The target is a putative pterin-4-alpha-carbinolamine dehydratase, and the sequence used here may represent one domain of it. Its binding site combines a helical surface, largely hydrophobic, with an adjoining β-strand whose backbone can pair with a strand from another protein. The binder is a 66-residue minibinder.

Target sequence: MATQTPEPQSPETLTKKKCEPCEGGVDPYTREQSEAQLKNLPGWKLTDDGQRIRKQWTVKDFMAGMDFFNKCAEVAEADGHHPDLHIEGYRNASVELWTHAIGGLSENDFILAAKIDQLPIETKE

Starting binder sequence: RKSSYYEIIEVSDDEVIIVAPADIDLRRVAYEVLRYVRRGFNVTIRWLDPRGRPTFQLYTFLRRRR

Here is the predicted structure of the unmutated complex.
């Protein structure tokens, strides 16, 4: 009996990794692989086209959102992999991850999602 | 030394993209972001890719609006 999917990585495993440069010619994660990995990343959702992951927070106030985004930027710069950062209204902050070089999702996107989940953020429930 | 430049692209009447170098301190742009949020804009902060994407596509888009 063939194994359908490899075991997805835990958040603890992901956060110990560093993002590696992603060269073209590497196949993106499939929707199935992405959904399996996302079971270990609560709150991160796959976009309808399966090419990006996104998480949203309702922050305490506008500056809490900007402080959080600046911490995201520090992690992204350290790993060399950068998310899109969205703010709508004063408190609706979101982070979106994908890998431009392959037009989809790579392990780097899930590594960074796990690291971003460790960051302090002041939320409004 | 951290970069101090960024570009602002108004995509629609309620959406703006701020394109920033990867090493920018986002506190330097917070006032600008707040000004757009107060006007009802949804703000996206997007990074310059050193290898020319999405920066190239954004510059092409801006030229077409003129």
């Amino acid at each position: 009996m063939a194994t359908q999917t490899p075991e997805p990585q835990s958040p603890e495993t992901l956060t110990k990794k560093k993002c590696e440069p992603c060269e073209g010619g590497v196949d993106p994660y499939t929707r199935e692989q992405s959904e399996a990995q996302l079971k270990n990343l609560p709150g991160w959702k796959l976009t309808d086209d399966g090419q990006r992951i996104r998480k949203q927070w309702t922050v305490k106030d506008f500056m809490a959102g900007m402080d959080f985004f600046n911490k995201c930027a520090e992690v992204a710069e350290a790993d060399g992999h950068h998310p899109d950062l969205h703010i709508e209204g004063y408190r609706n902050a979101s982070v979106e991850l994908w890998t431009h070089a392959i037009g989809g999702l790579s392990e780097n996107d899930f590594i960074l999602a796990a690291k971003i989940d460790q960051l302090p953020i002041e939320t409004k429930e | 030394r951290k970069s101090s430049y960024y570009e602002i692209i108004e995509v629609s009447d309620d959406e703006v993209i701020i394109v920033a170098p990867a090493d920018i301190d986002l506190r330097r742009v917070a006032y600008e972001v707040l000004r757009y949020v107060r006007r009802g804009f949804n703000v996206t902060i997007r990074w310059l890719d050193p290898r020319g994407r999405p920066t190239f596509q954004l510059y092409t888009f801006l030229r077409r609006r003129r």

All structures and outcomes are computed rather than measured, with each effect judged by comparing predicted interfaces.

In the starting design, the binder's first helix lies across the target's F62, M66, F69, N70 and Y90, and binder R27 forms a salt bridge with target D67. The binder's third strand, which includes N42 to W47, runs alongside the target strand from D84 to E88. Each mutant is made from the running best and compared with it, beginning with this design.

Mutant 1 combines L26N, L34I and V43S. L26 rests against the target's F69 and N70, L34 against F62 and Y90, and V43 against I87, with which it also shares a backbone hydrogen bond. The likely effect of these edits is that binding gets much weaker. No reliable complex emerges. Two hydrophobic interface residues have become polar, which plausibly costs nonpolar contact, although the three effects cannot be separated.

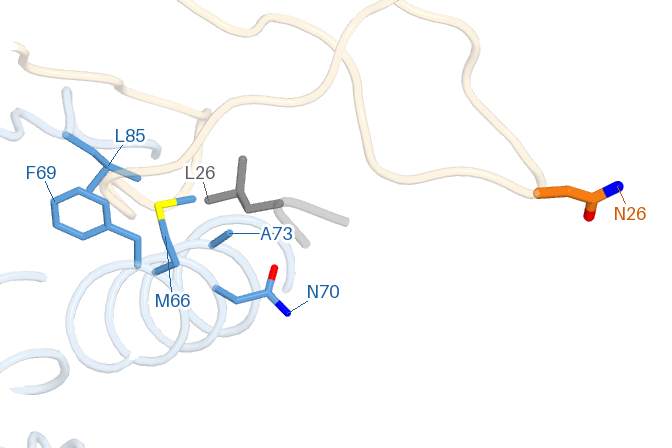
L26N near target M66, F69 and N70, with the mutant laid onto the earlier pose, the old side chain in gray, the new one in orange and target residues in blue. These views use one predicted model apiece and draw its polar contacts as dashes; only those that persist from model to model count as bonds in the text.

Mutant 2 carries I24K, L34V and R38M. I24 only grazes the target's N70, while L34 and R38 both lean on its Y90. With these edits in place, predicted binding is weaker than for the running best. The binder's placement is uncertain. Valine is shorter than leucine and methionine lacks arginine's charge, so altered contact around target Y90 is one possible cause.

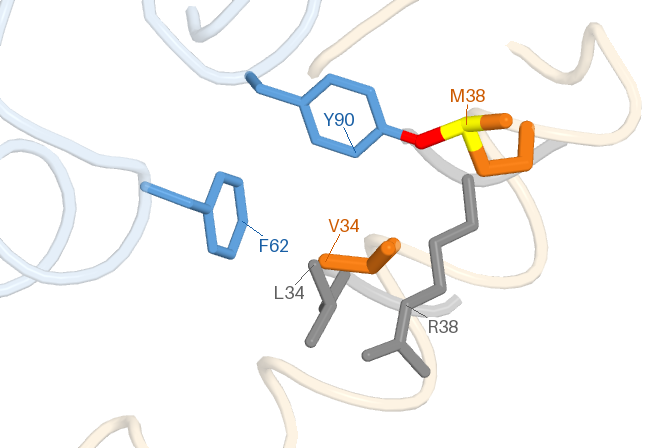
L34V and R38M beside target F62 and Y90.

Mutant 3 introduces L34A, R46T and R53E. L34 touches the target's F62 and Y90, R46 forms a salt bridge with target D84 while lying near the like-charged target R52, and R53 has no lasting contact. Introduced into the binder, these edits give a predicted affinity that is compromised. The complex cannot be modelled with confidence. Alanine offers the two aromatic rings little surface and threonine cannot form a salt bridge, so either change could contribute.

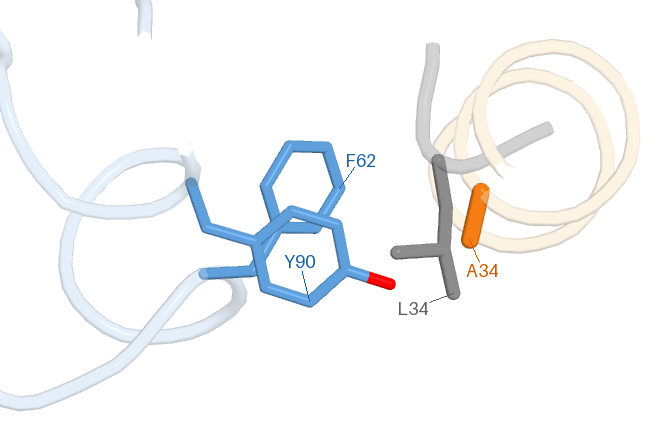
L34A with target F62 and Y90.

Mutant 4 has the single edit V43T, at the valine that pairs with the target's I87. Consider this exchange of a methyl group for a hydroxyl, which is predicted to leave binding about where it was. The binder adopts a different pose, in which T43 has no consistent contact with the target. This suggests that the pairing at position 43 is only one of the ways the binder can engage the site. The starting design remains the running best.

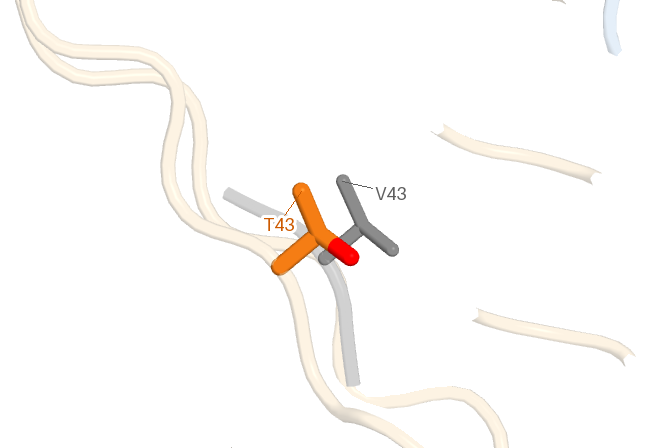
V43T, with the old binder laid onto the new pose and no target residue near enough to draw.

Mutant 5 makes the edit A30L in the first helix, where the alanine sits against the target's M66. It yields a binder that, compared to the running best, is expected to grip the target less firmly. No dependable pose is found. The helix probably approaches the target too closely here to accommodate three more carbon atoms, even hydrophobic ones.

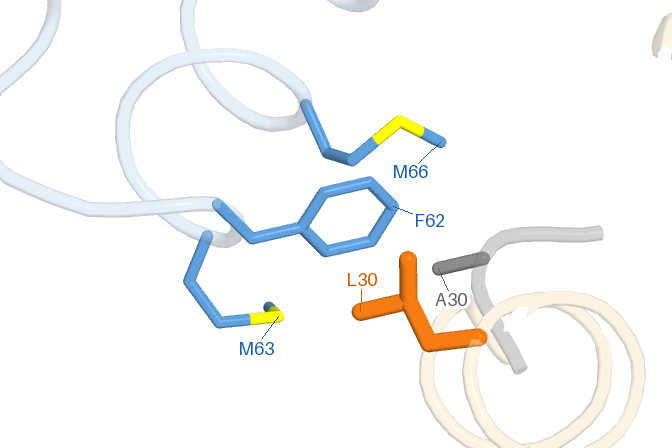
A30L facing target F62, M63 and M66.

Mutant 6 combines V43A, R46L and P54L. V43 pairs with the target's I87, R46 bridges to its D84, and P54 makes no regular contact. For binding to the target, the predicted verdict is little or no effect, and the edits are not kept. The pose shifts, and none of the three new residues holds a contact. Binder A22, N42 and T44 also lose their contacts, while L26 gains one with target M66. Evidently the design can do without the R46 salt bridge, at least when it settles into another position.

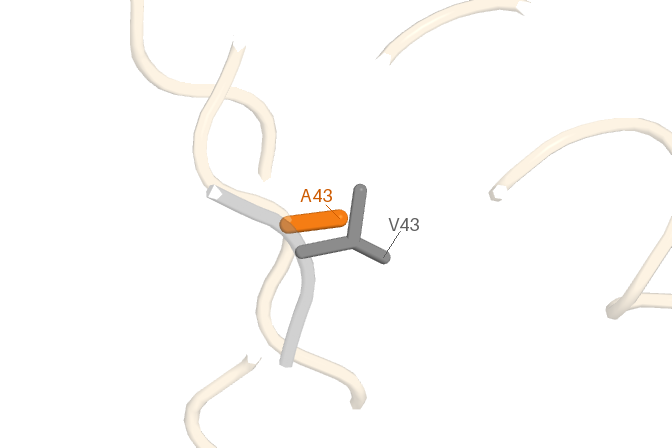
V43A, with the old binder laid onto the new pose and no target residue within drawing range.

Mutant 7 carries the loop edits D23R, I24A and R53K. D23 and I24 only brush the target's E77 and N70, respectively, and R53 has no steady partner. The likely effect of the three is that binding gets weaker. The model gives no trustworthy arrangement, and such slight original contacts do not explain the loss.

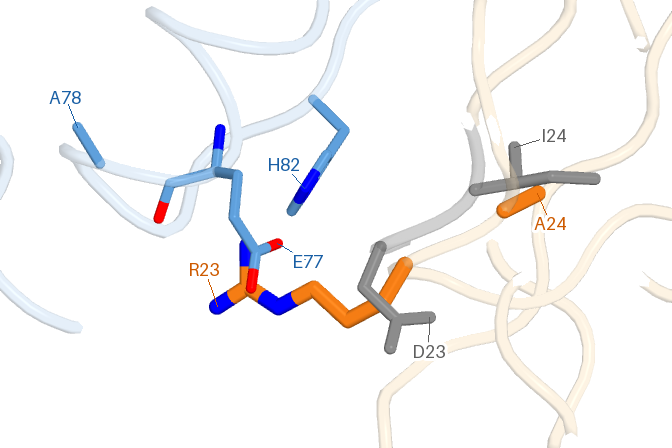
D23R and I24A near target E77, A78 and H82, with the mutant laid onto the earlier pose.

Mutant 8 introduces S4P, N42D and Q57G. Of the original residues, only N42 consistently touches the target, at E88. With these edits in place, modelled binding is about the same as for the running best, which is retained. D42 still lies against target E88, now placing two negative charges together, while P4 and G57 make no stable contact. Any repulsion appears to be mild or offset by the other edits.

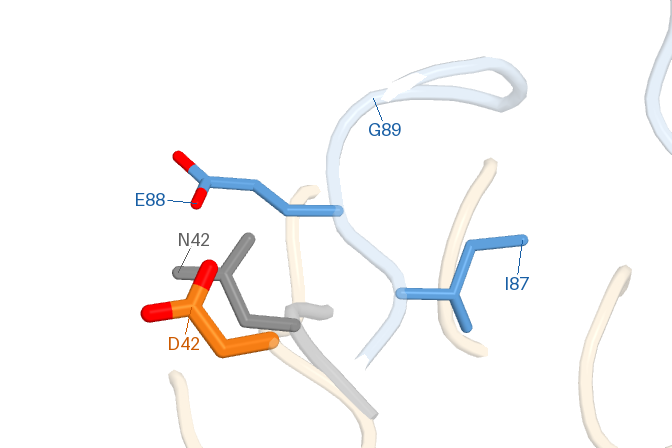
N42D alongside target I87, E88 and G89.

Mutant 9 tests V33Y, at a valine nestled against the target's F62 and M66. Introduced into the binder, V33Y gives a computed affinity that is reduced. The binder no longer docks in a well-defined way. As with A30L, the probable difficulty is bulk, since a tyrosine ring needs much more room between the helices than valine does.

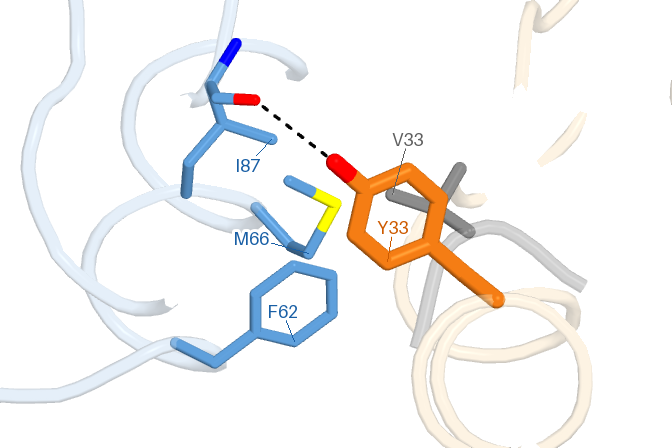
V33Y among target F62, M66 and I87.

Mutant 10 changes a loop arginine that has no persistent target contact. Consider this edit, R53T, which is expected to leave binding essentially alone. The threonine also finds no partner, so neither length nor positive charge seems important here. The edit is not carried forward.

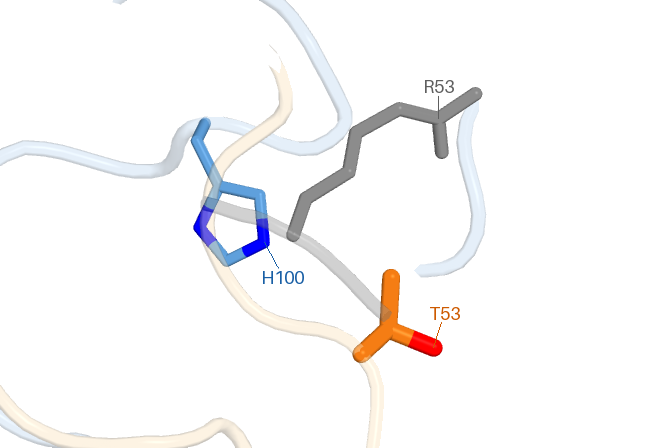
R53T with target H100.

Mutant 11 combines D25H, A30V and I45F. D25 hydrogen-bonds to the target's N70, A30 touches M66, and I45 pairs through its backbone with L85. The combination yields a binder predicted to grip the target less firmly than the running best. Its pose is unresolved. Crowding at position 30 would agree with the A30L result, but disturbing the hydrogen bond to target N70 or enlarging residue 45 could also matter.

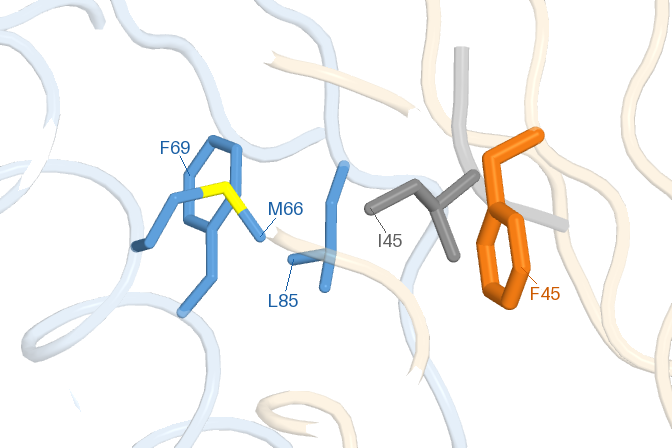
I45F near target M66, F69 and L85, with the mutant laid onto the earlier pose.

Mutant 12 makes the edit L26M. The leucine lies against the target's F69 and N70, and its backbone hydrogen-bonds to N70. For the interaction with the target, the prediction is unfavorable. No convincing complex forms in the model. Methionine is hydrophobic too, so the position seems to depend on leucine's compact, branched shape. That reading also fits the loss in the mutant containing L26N.

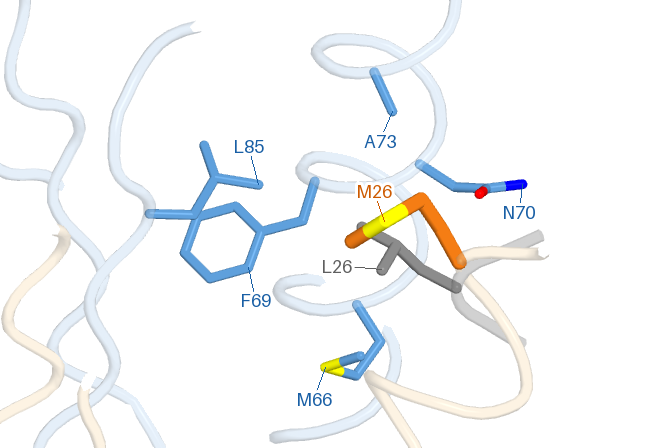
L26M near target M66, F69 and N70, with the mutant laid onto the earlier pose.

Mutant 13 takes I45F alone, at the isoleucine whose backbone pairs with the target's L85. The likely effect of I45F is that binding gets stronger. F45 keeps that hydrogen bond and adds side-chain contacts with target M66, F69 and L85, although binder A30 loses touch with M66. The ring appears to fill a hydrophobic recess that isoleucine did not reach, which points to D25H or A30V as the trouble in mutant 11. This mutant becomes the running best.

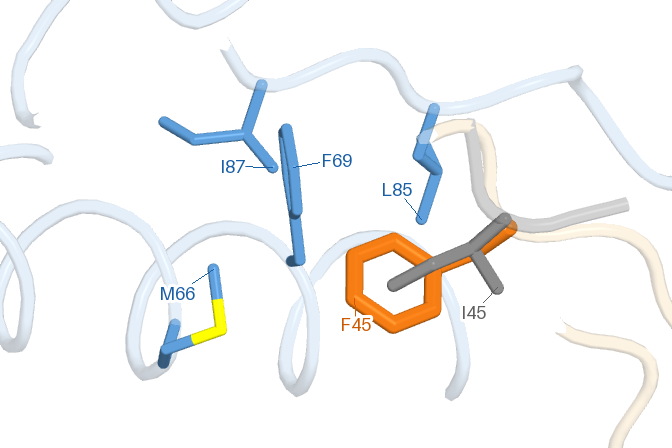
I45F among target M66, F69, L85 and I87.

Mutant 14 adds V37A, N42S and F56M. V37 touches the target's G89 and Y90, N42 touches E88, and F56, in the binder's fourth strand, has no settled contact. With these edits in place, predicted binding is stronger than for the running best, and all three are carried forward.

The pose shifts. A37 and S42 are out of contact, whereas M56 reaches the target's A73, H82, P83 and L85. Binder T55 meets target H82, L26 gains M66, and Q57 forms a backbone hydrogen bond with L85, while R38 and V43 lose their partners. In effect, the fourth strand replaces the third along the target's strand. A flexible methionine may suit the hollow beside target A73, but the edits were made together and none can be given the credit alone.

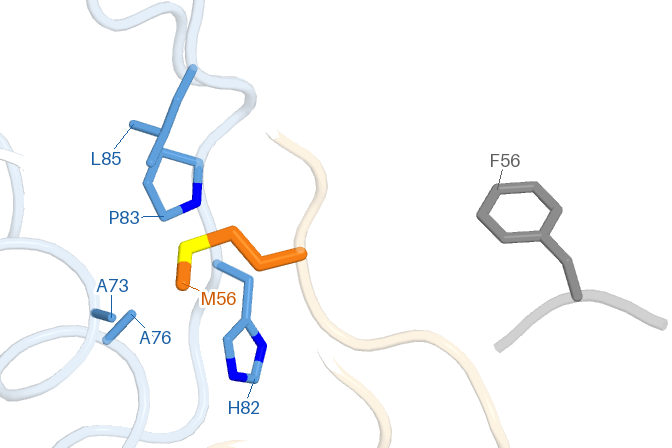
F56M with target A73, A76, H82, P83 and L85, with the old binder laid onto the new pose.

Mutant 15 carries L26M, A30V and L34F, all in the first helix. L26 now contacts the target's M66, F69 and N70, A30 contacts M63, and L34 contacts F62 and Y90. Introduced into the binder, the edits give a predicted affinity that is severely compromised. There is no credible pose to inspect. L26M and a larger residue at position 30 were each unfavorable alone in the earlier pose, so they are reasonable suspects, and the effect of L34F remains unknown.

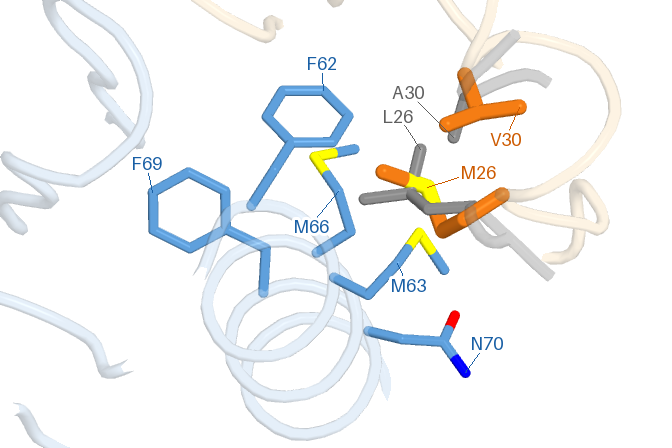
L26M and A30V against target F62, M63, M66, F69 and N70.

Mutant 16 restores the original isoleucine with F45I, at a position that no longer holds a target contact. Consider this reversal, which is predicted to improve binding. I45 makes no contact either, and the binder loses a salt bridge from K2 to target E74, along with contacts from A22 to target E77 and from W47 to target A73. These changes do not explain the gain. The phenylalanine's earlier advantage seems to have belonged to the earlier pose, and the mutant with I45 becomes the running best.

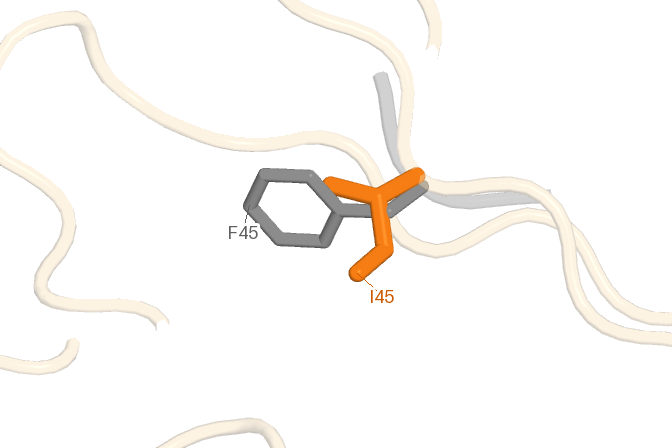
F45I, with no target residue close enough to be drawn.

Mutant 17 combines V11I, V33A and M56D. V11 has no regular target contact, V33 touches the target's F62, and M56 lies among A73, H82, P83 and L85. The result is a binder expected to grip the target far less firmly than the running best. The model cannot place it reliably. Putting a short, charged aspartate into a largely nonpolar hollow is a likely cause, though trimming V33 may add to the loss.

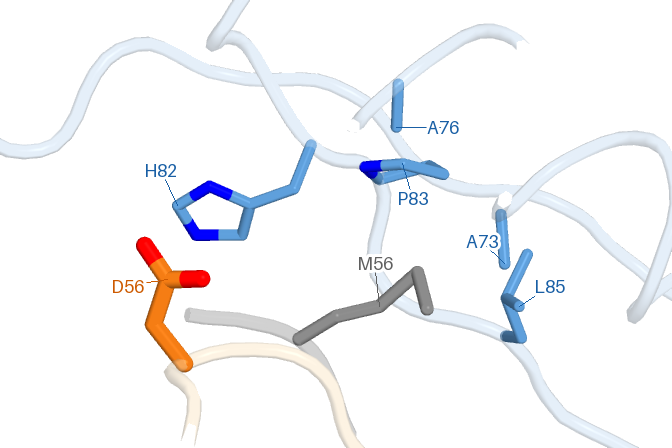
M56D among target A73, A76, H82, P83 and L85.

Mutant 18 rewrites part of the fourth strand with Q57W, L58F and Y59M. Q57 pairs with the target's L85, and L58 contacts M66, F69, L85 and H86. Y59 lies over D84 and H86 and makes backbone hydrogen bonds with L85 and I87. For binding to the target, the prediction is strongly unfavorable.

The strand slips by one residue. M59 takes over the contacts with target M66, F69 and L85, F58 moves to D84 and H86, and T60 pairs with L85 and I87. W57 meets target E77 and hydrogen-bonds to H82, but T55 loses H82 and M56 loses both A73 and H82. Because successive side chains on a strand point in opposite directions, such a slip exchanges the faces it presents, and the new contacts apparently fail to make up for displacing M56.

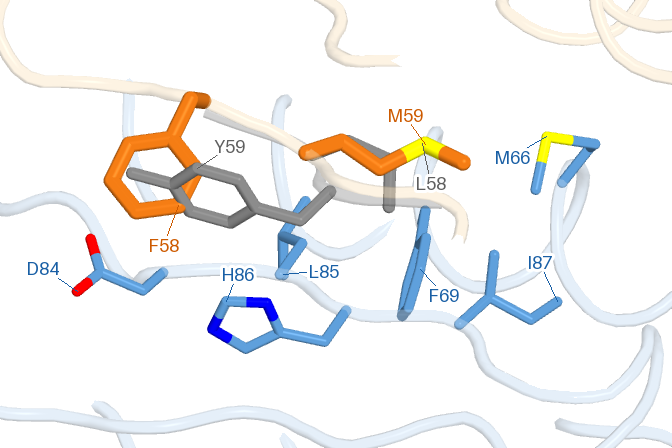
L58F and Y59M with target M66, F69 and the strand from D84 to I87.

Mutant 19 introduces L34F, S42D and F61A. L34 touches the target's F62 and Y90, S42 has no stable contact, and F61 rests on E88 while its backbone bonds to I87 and G89. The likely effect of these edits is that binding gets stronger, and all three are kept. A61 preserves the contacts of F61, so the ring is not needed for them. F34 touches target Y90 but not F62, binder V33 also loses F62, and D42 stays out of contact. The contacts offer no clear reason for the gain, but they show that phenylalanine can be accommodated at position 34.

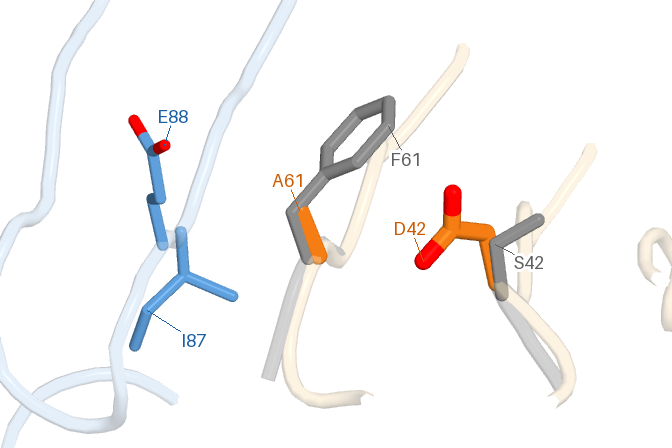
F61A and S42D, shown with target I87 and E88.

Mutant 19 is the best design overall, with a confidently modelled interface and predicted binding far stronger than at the start. Its net edits are L34F, V37A, N42D, F56M and F61A.

Final binder sequence: RKSSYYEIIEVSDDEVIIVAPADIDLRRVAYEVFRYARRGFDVTIRWLDPRGRPTMQLYTALRRRR

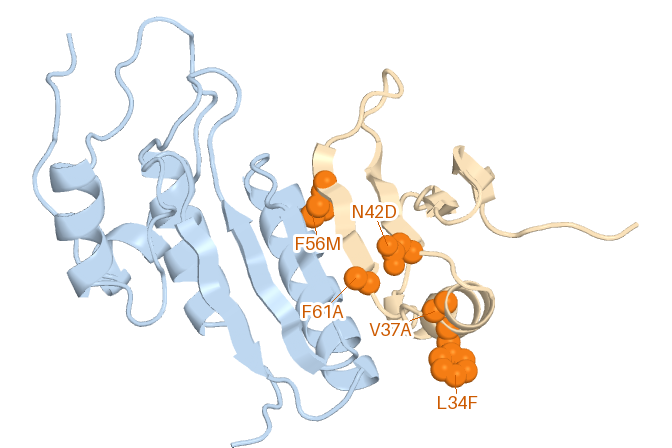
The final complex, with the target in pale blue, the binder in pale orange and the side chains that differ from the start as orange spheres.

For this target, the predictions favor a binder that pairs a strand with the backbone of the target's L85, I87 and G89 while laying a helix across the neighboring hydrophobic surface. Binder Q57, Y59 and A61 supply the backbone hydrogen bonds, and alanine is sufficient at position 61. The side chains between them do much of the hydrophobic work. A flexible, nonpolar M56 fits among target A73, A76, H82, P83 and L85, and L58 reaches target M66 and F69. On the strand's other face, Y59 covers target D84 and H86, while L62, just beyond the strand, meets target F62 and Y90.

On the helix, the predictions favor leucine at position 26 against target M66, F69 and N70, and a small alanine at 30 against target F62 and M63. Position 34 accepts a large hydrophobic residue beside target Y90. Binder D25 adds a hydrogen bond to target N70, and R27 a salt bridge to target D67. They disfavor replacing L26 even with methionine and, at least in the starting pose, adding bulk at 30 or 33. Combinations that put a charge at 56 or shift the strand's register also fare poorly. As position 45 shows, a side chain favored in one pose needs to be judged again whenever the binder moves.